The target is a nitroreductase family deazaflavin-dependent oxidoreductase from Alphaproteobacteria.

Target sequence: MAETSKVQPVTGTDLTLKGEEHVRVYRETNGETGHIWNGVTTLLLTFTGRKSGQQRTIAIIYTQVGDSPVIIASKGGWPTHPQWYLNLLENPDCEVQIKDRVFKARARTAESPEREAIWAECVKNWPNYDVYQSRTDRQIPVVVLDPV

Starting binder sequence: QQHLTEEERQERLRRLRQLLRDLDAWYREMKAKAPDDEANDYNDYYYFVNRDRLQQMIAEAERQ

The two are predicted to dock like this:
Amino acid sequence: MAETSKVQPVTGTDLTLKGEEHVRVYRETNGETGHIWNGVTTLLLTFTGRKSGQQRTIAIIYTQVGDSPVIIASKGGWPTHPQWYLNLLENPDCEVQIKDRVFKARARTAESPEREAIWAECVKNWPNYDVYQSRTDRQIPVVVLDPV
Amino acid sequence: QQHLTEEERQERLRRLRQLLRDLDAWYREMKAKAPDDEANDYNDYYYFVNRDRLQQMIAEAERQ
């Protein structure tokens, strides 16, 4: 679907695109389907599973901050970190796909005061991050994917 | 953006609420079938994001 605006109303198709199907369709179409998802942008993150040693790919919401996409380890406000974040802590080397652009990156967790500035940008993109933070005592990590 | 008649608004609310019920059913099924924590993380991510979006759309439609 060709759009002149960044944000479009969420469709029924977007609401059913989940999990491995999102990754598959994103790859097959270079993000023509899947990059705009539920009214926000997503990227594909490929990382090494810390237990298996195998590469894994997820589709996840990102916010572009300068040259680096940023992803949020919110897990909807759940009290424990998502497994992908634990994997990136063990091996921060990863691969990012945004539309047809594929590049290697190194993940880092933003620390204060950078964290707060980036969090504010992410909230402009997906305001629910503030709700997620309110649900947990865990400081939700802000993960910057610096291209290498 | 078009303003909806009351009938159109109620139909939109019915559709959105049905999508939310479908999402809840999908989530229960996927949690029951998840083979590991990473699959659970994927299911949680998709559930919470979609649920939050549907709730936002429902709240917007209720205000119109």

Every structure and outcome described here is a computational prediction, and none has been measured.

What happens with asparagine in place of the binder's Tyr42? Predicted affinity rises. The tyrosine rests against the target's Ile58, whereas asparagine only grazes that residue and Gly19. Less contact does not obviously explain a gain, though the ring may be too bulky for this spot on the second helix. This mutant becomes the parent.

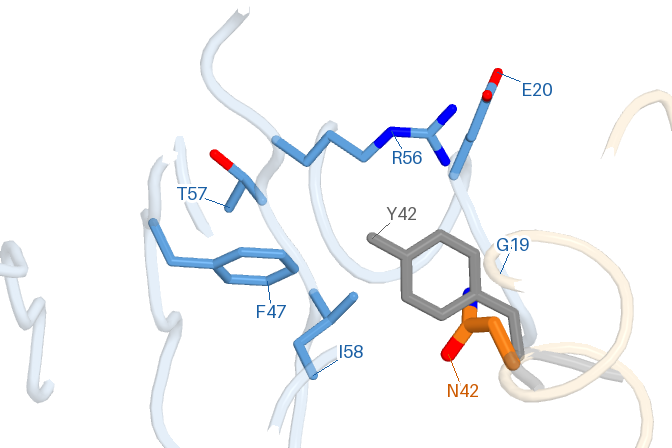
Asparagine in place of Tyr42 near the target's Gly19 and Ile58, with the old side chain gray, the new one orange and target residues blue. Throughout, dashed lines are the polar contacts of just the one model drawn; a bond that most other predictions lack is treated as absent in the text.

What about phenylalanine in place of the binder's Tyr46? The substitution is predicted to be tolerated, with no real gain, and the parent stays. Tyrosine lies against the target's Lys18, Gly19, His22 and Trp37 and hydrogen bonds to His22. Without the hydroxyl that bond goes, and in a shifted pose the ring meets Leu15, Leu17, Lys18 and Trp37. The bond to His22 appears dispensable.

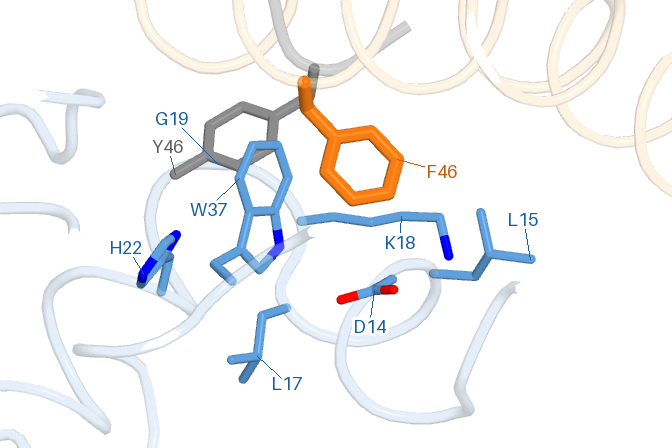
Phenylalanine in place of Tyr46, with the target's Leu15, Leu17, Lys18, His22 and Trp37.

How does the binder fare with histidine in place of Leu23 and lysine in place of Asp41? It is predicted to bind far more weakly, and no reliable pose emerges. In the parent, Leu23 touches the target's Lys18, while Asp41 forms a salt bridge with Lys75 and a hydrogen bond to the backbone of Gln83. Putting a positive charge beside Lys75 is a plausible cause, but the histidine may contribute too.

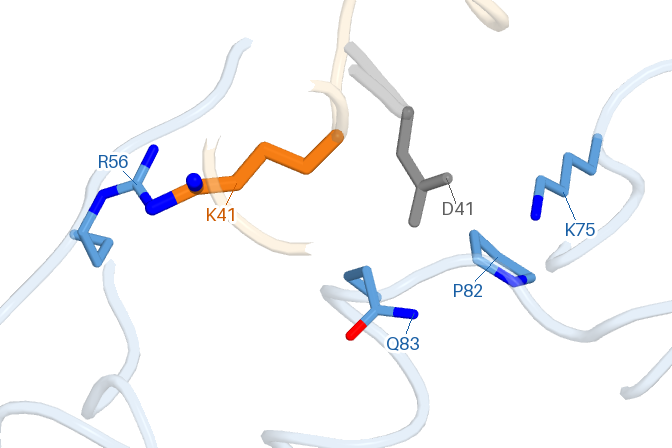
Lysine in place of Asp41, with the target's Lys75, Pro82 and Gln83.

Suppose the binder has tyrosine in place of both Asp52 and Arg53? Predicted affinity falls. Asp52 hydrogen bonds to the target's Tyr132, and Arg53 to the backbone of Asn38 while also touching Val10. The new rings lie against Asn128, Asn38 and Trp126 but make neither bond, suggesting that packing alone is a poor exchange here.

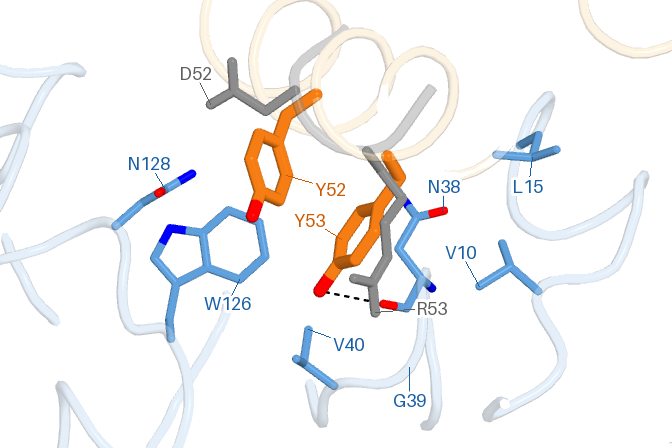
Tyrosines in place of Asp52 and Arg53, with the target's Val10, Asn38, Trp126 and Asn128.

What does tyrosine in place of the binder's Asp37 do? Predicted affinity hardly moves, so the parent is retained. Both side chains touch the target's Gln83, and the ring also reaches Lys51. This spot at the start of the second helix seems to have room for bulk without rewarding it.

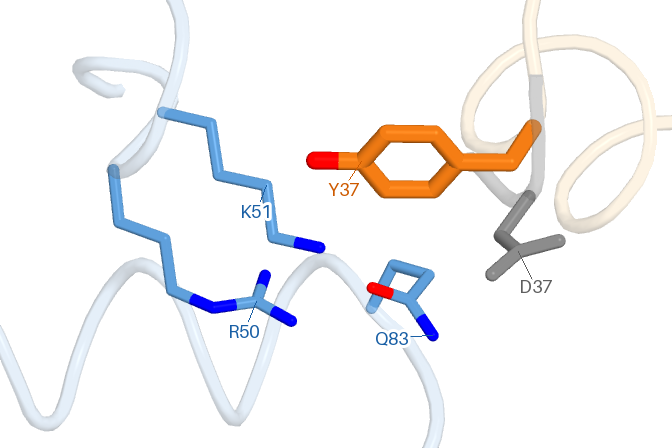
Tyrosine in place of Asp37, with the target's Arg50, Lys51 and Gln83.

Now take glycine in place of Glu38, phenylalanine in place of Ala39 and serine in place of Tyr45: how does this binder compare? It is a poorer predicted binder. Glycine gives up the glutamate's salt bridge to the target's Arg56 and its hydrogen bond to Asn87. Serine loses the tyrosine's packing on Ile60 and its bond to the Ile61 backbone, and phenylalanine finds no lasting partner. The pose shifts, and the blame cannot be divided among these substitutions.

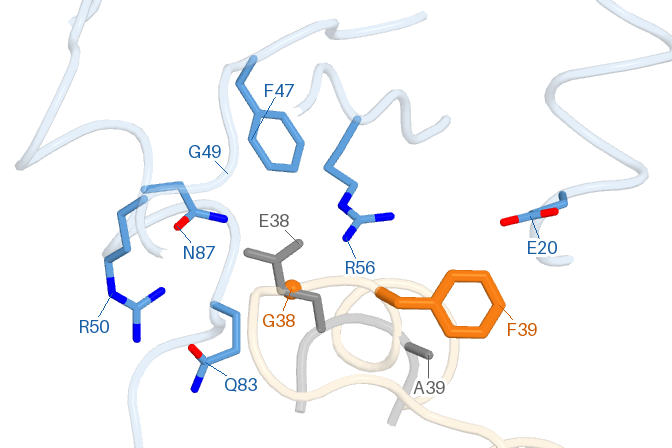
Glycine in place of Glu38 and phenylalanine in place of Ala39, with the target's Phe47, Arg56, Gln83 and Asn87.

And arginine in place of the binder's Glu38, on its own? This is expected to hurt, and the mutant has no dependable pose. The glutamate sits against the target's Arg56 and Gln83 and bonds to Asn87. A long, positive side chain is probably repelled by Arg56, although that does not show a negative charge to be required.

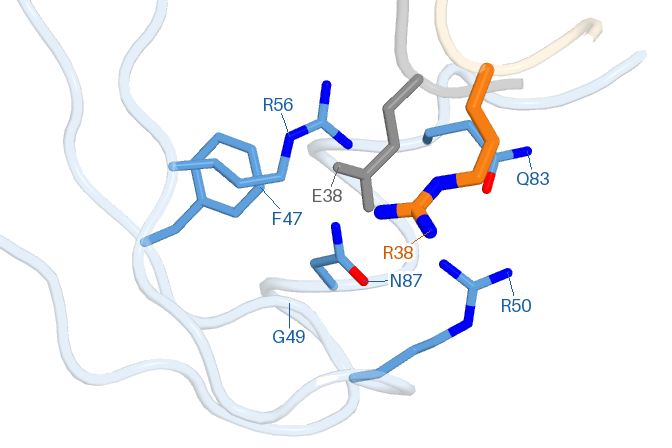
Arginine in place of Glu38, with the target's Arg56, Gln83 and Asn87.

What follows from asparagine in place of the binder's Tyr46? The mutant is predicted to bind about as tightly as the parent, which stays. Asparagine gives up the target's His22 and Trp37, but keeps Lys18 and hydrogen bonds to the backbone of Gly19. A small polar residue can apparently stand in for the ring beside this loop.

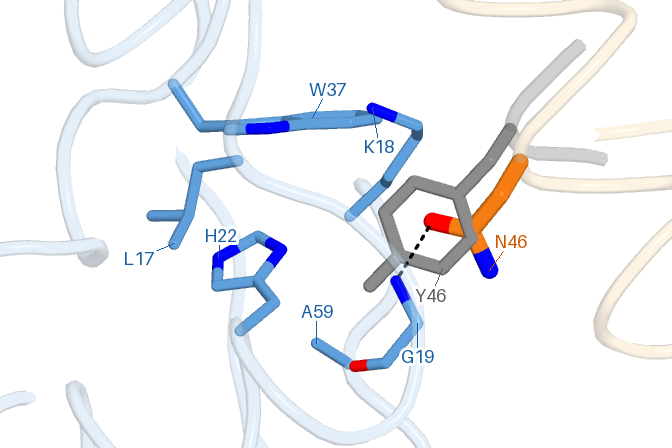
Asparagine in place of Tyr46, with the target's Lys18, Gly19, His22 and Trp37.

How about lysine in place of Tyr46 together with proline in place of Val49 in the binder? The pair is predicted to be severely damaging, and the model cannot place the mutant with confidence. Val49 normally nestles against the target's Trp37 and Trp126. Proline lacks the backbone NH that a helix needs and may distort this stretch, while the lysine would bring like charge close to the target's Lys18. Either could be responsible.

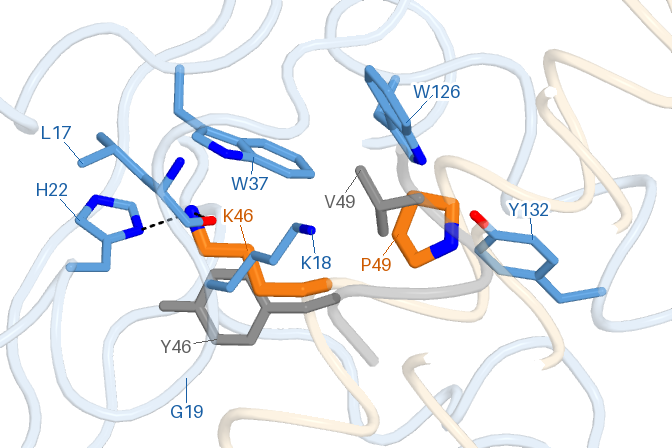
Lysine in place of Tyr46 and proline in place of Val49, with the target's Lys18, Trp37 and Trp126.

What is the effect of serine in place of the binder's Asn50? It is predicted to be advantageous, and this mutant becomes the parent. Serine hydrogen bonds to the target's Asn38 just as asparagine does. Elsewhere, the binder's Tyr46 gains contact with Leu17 and its Leu54 loses contact with Leu15. The shorter side chain may let the helix settle better, but the contacts give no clear explanation.

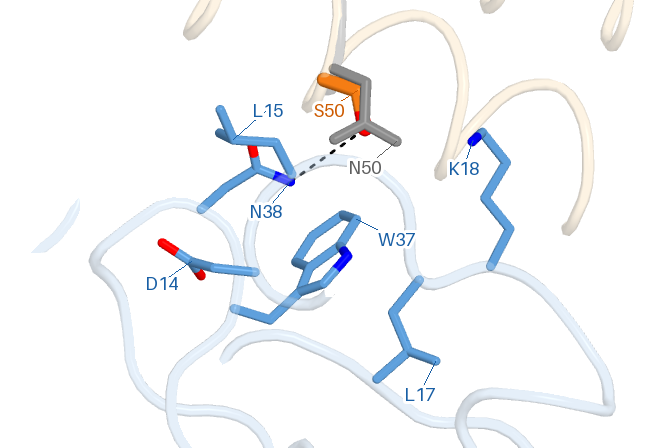
Serine in place of Asn50, with the target's Leu15, Leu17, Trp37 and Asn38.

Where do tyrosine in place of Asn43 and threonine in place of Tyr46 leave the binder? It is predicted to bind more tightly, and both substitutions are carried forward. Neither residue at position 43 has a steady target contact. Threonine keeps only the target's Lys18 and Trp37, while the binder's Leu19 now reaches Leu15 and its Val49 reaches Asn38. A compact residue at 46 may permit that closer fit, though neither substitution is tested alone.

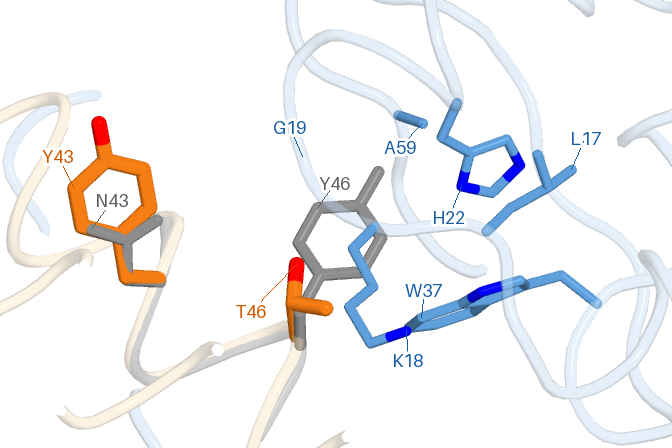
Threonine in place of Tyr46 and tyrosine in place of Asn43, with the target's Lys18, Gly19, His22 and Trp37.

What if the binder carries phenylalanine in place of Arg15, tyrosine in place of Asp41 and alanine in place of Tyr45? Predicted affinity drops. Position 15 loses only a faint contact with the target's Val10. Tyr41 abandons Lys75 and Gln83 for Phe47, Arg56 and Ile58. Ala45 touches Ile58 and Ile60, but loses Trp37 and the bond to the Ile61 backbone. The pose shifts, and the new packing seems not to repay the lost polar links.

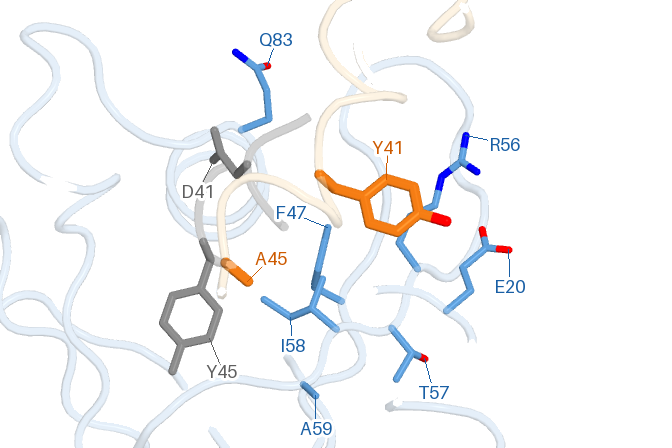
Tyrosine in place of Asp41 and alanine in place of Tyr45, with the old binder laid onto the new pose, near the target's Phe47, Arg56, Ile58 and Gln83.

What comes of tyrosine in place of the binder's Arg12? Predicted affinity falls sharply. From the first helix, arginine lies along the target's Val7 and Val10 and hydrogen bonds to the backbone of Gln8, whereas tyrosine holds none of them. Distant contacts change too, with the binder's Leu19 leaving Leu15 and its Glu38 moving from Gln83 toward Gly49 and Lys51. The long, flexible arginine may therefore help hold the whole binder in position.

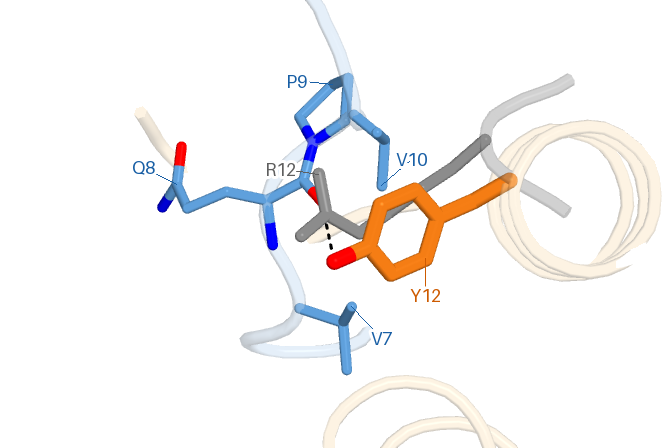
Tyrosine in place of Arg12, with the target's Val7, Gln8, Pro9 and Val10.

Consider isoleucine in place of both Leu23 and Leu54, with valine in place of Asp41: how does the binder respond? It is a much poorer predicted binder. Ile23 still meets the target's Lys18, but Ile54 only brushes Leu15. Val41 lies against Phe47, Ile58 and Gln83 and can form neither the salt bridge to Lys75 nor the bond to the Gln83 backbone. Suspicion again falls on losing Asp41, although that loss is never isolated.

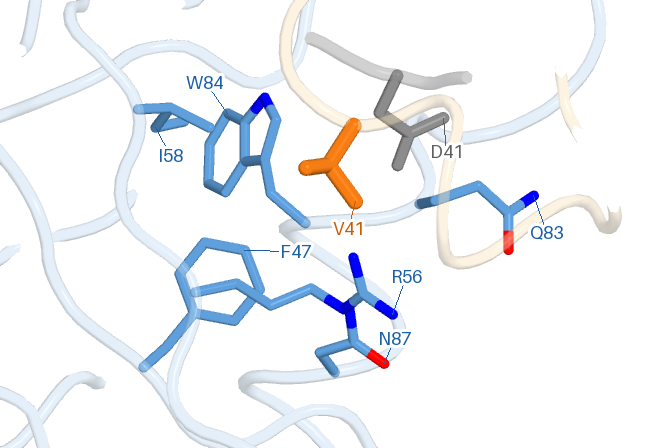
Valine in place of Asp41, with the old binder laid onto the new pose, near the target's Phe47, Ile58 and Gln83.

What do asparagine in place of Tyr45 and histidine in place of Phe48 do to the binder? Together they are expected to hurt. Histidine reaches the target's Gly76, where phenylalanine has no steady contact. Asparagine, however, only skims Lys75 and Trp84, giving up Trp37, Ile60 and Ile61. Losing the ring and its hydrogen bond to the Ile61 backbone is the likelier cost, in line with the serine and alanine mutants at 45.

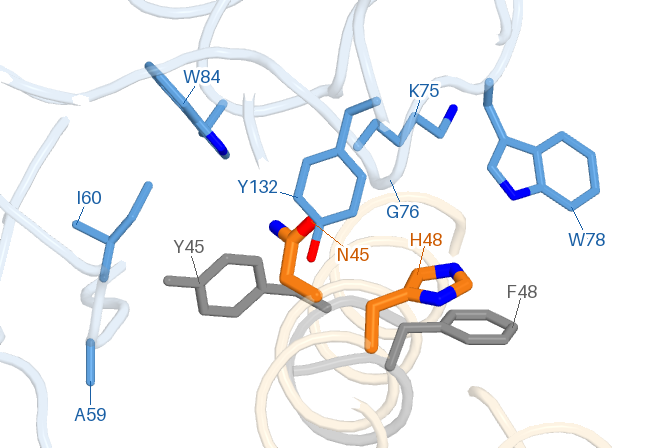
Asparagine in place of Tyr45 and histidine in place of Phe48, with the target's Ile60, Lys75, Gly76 and Trp84.

How do glycine in place of Ala39 and lysine in place of Arg53 affect the binder? The mutant is predicted to bind far more weakly. Lysine keeps the charge and touches the target's Asn38 and Trp126, but lacks arginine's bond to the Asn38 backbone. Glycine makes only glancing contacts and may loosen the start of the helix, near where the binder's Asp36 and Glu38 both lose hold of Arg56. Either mild-looking substitution could account for the large loss.

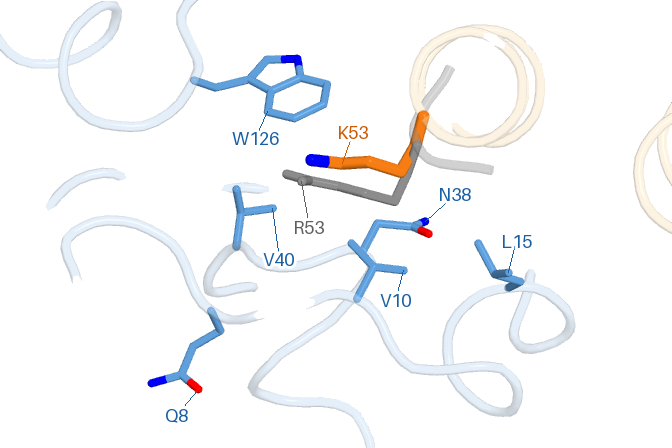
Lysine in place of Arg53, with the target's Val10, Asn38 and Trp126.

What about a binder with glutamate in place of both Asp36 and Leu54, and tyrosine in place of Glu60? This is predicted to be very damaging. In the loop between the helices, Glu36 bonds to the target's Gln83 instead of forming the aspartate's salt bridge with Arg56. Glu54 trades nonpolar contact with Leu15 for a hydrogen bond to Thr13, and position 60 has no steady partner before or after. The pose shifts, so the new bonds may reflect a less favorable placement.

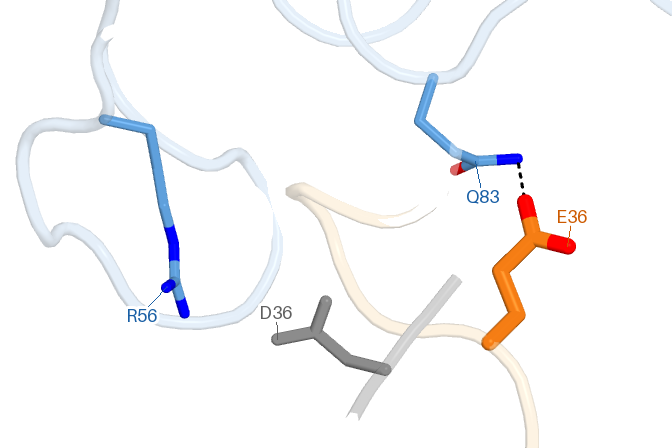
Glutamate in place of Asp36, with the target's Arg56 and Gln83.

What happens with arginine in place of the binder's Gln64? Predicted affinity is essentially unchanged, and the parent stays. This terminal glutamine only brushes the target's Ser5 and Val7, and arginine has no steady partner. The binder's Gln2 picks up Lys6, to no evident benefit.

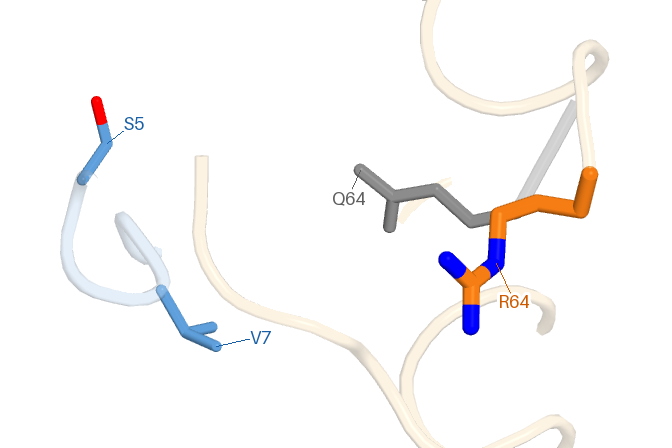
Arginine in place of Gln64, with the target's Ser5 and Val7.

And how does the binder do with asparagine in place of Glu38, tyrosine in place of Asp44 and histidine in place of Phe48? It is a better predicted binder, and all three substitutions are kept. Its Asn38 gives up the salt bridge but still touches the target's Arg56 and Gln83 and bonds to Asn87. Two positions without steady contacts now engage: Tyr44 packs against and hydrogen bonds to the target's Trp78, and His48 does the same with Tyr132 while touching Gly76. The binder's Tyr43 also reaches Glu20, and its Thr46 bonds to the Gly19 backbone. The wider interface plausibly explains the gain, but no single substitution can claim it.

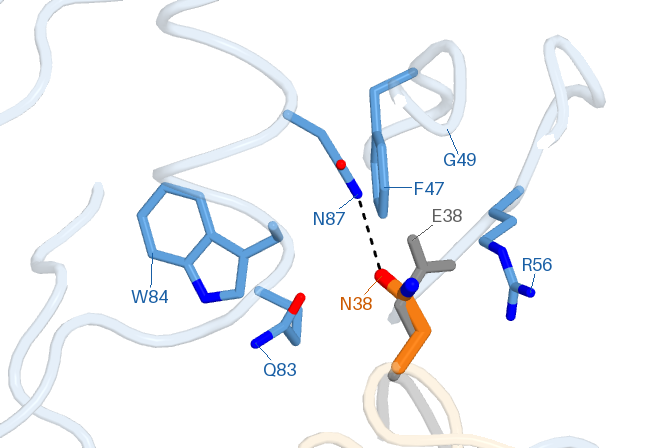
Asparagine in place of Glu38, with the target's Arg56, Gln83 and Asn87.

This mutant is the best design overall, with a confidently modelled interface and far higher predicted affinity than the starting binder. It carries Asn38, Asn42, Tyr43, Tyr44, Thr46, His48 and Ser50.

Final sequence: QQHLTEEERQERLRRLRQLLRDLDAWYREMKAKAPDDNANDNYYYTYHVSRDRLQQMIAEAERQ

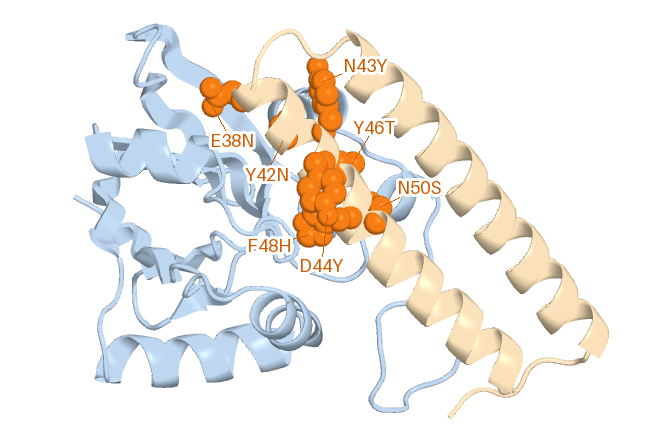
The whole final complex, with the target pale blue, the binder pale orange and the side chains that differ from the start shown as orange spheres.

So what does this target want from a binder? The predictions favor an intact second helix with nonpolar contact at its center: Tyr45 against the target's Trp37 and Ile60, with a bond to the Ile61 backbone, and Val49 against Trp37 and Trp126. Around these they favor well-placed polar groups. The binder's Asp36 pairs with the target's Arg56, Asp41 with Lys75 and Gln83, Asp52 with Asn128 and Tyr132, and Arg53 with the Asn38 backbone. Position 38 suits a side chain that can bond to Asn87, and it need not be charged. Support for most of these comes from combined substitutions.

The predictions also favor small polar residues at binder positions 42 and 50. Position 46 accepts either a ring or a small polar group, and the best design has hydrogen-bonding rings at 44 and 48, facing the target's Trp78 and Tyr132. On the first helix, Leu19, Leu23 and Trp26 cover the target's Leu15 and Lys18. Arg12 is worth keeping given the large predicted cost of tyrosine there, even though it is not among the final model's contacts. Positions 37 and 64 appear forgiving.

The predictions argue against positive charge at binder position 38 and, less directly, at 41. They also give reason to avoid shrinking Tyr45, putting proline or glycine into the second helix, and trading established polar links for bulk alone.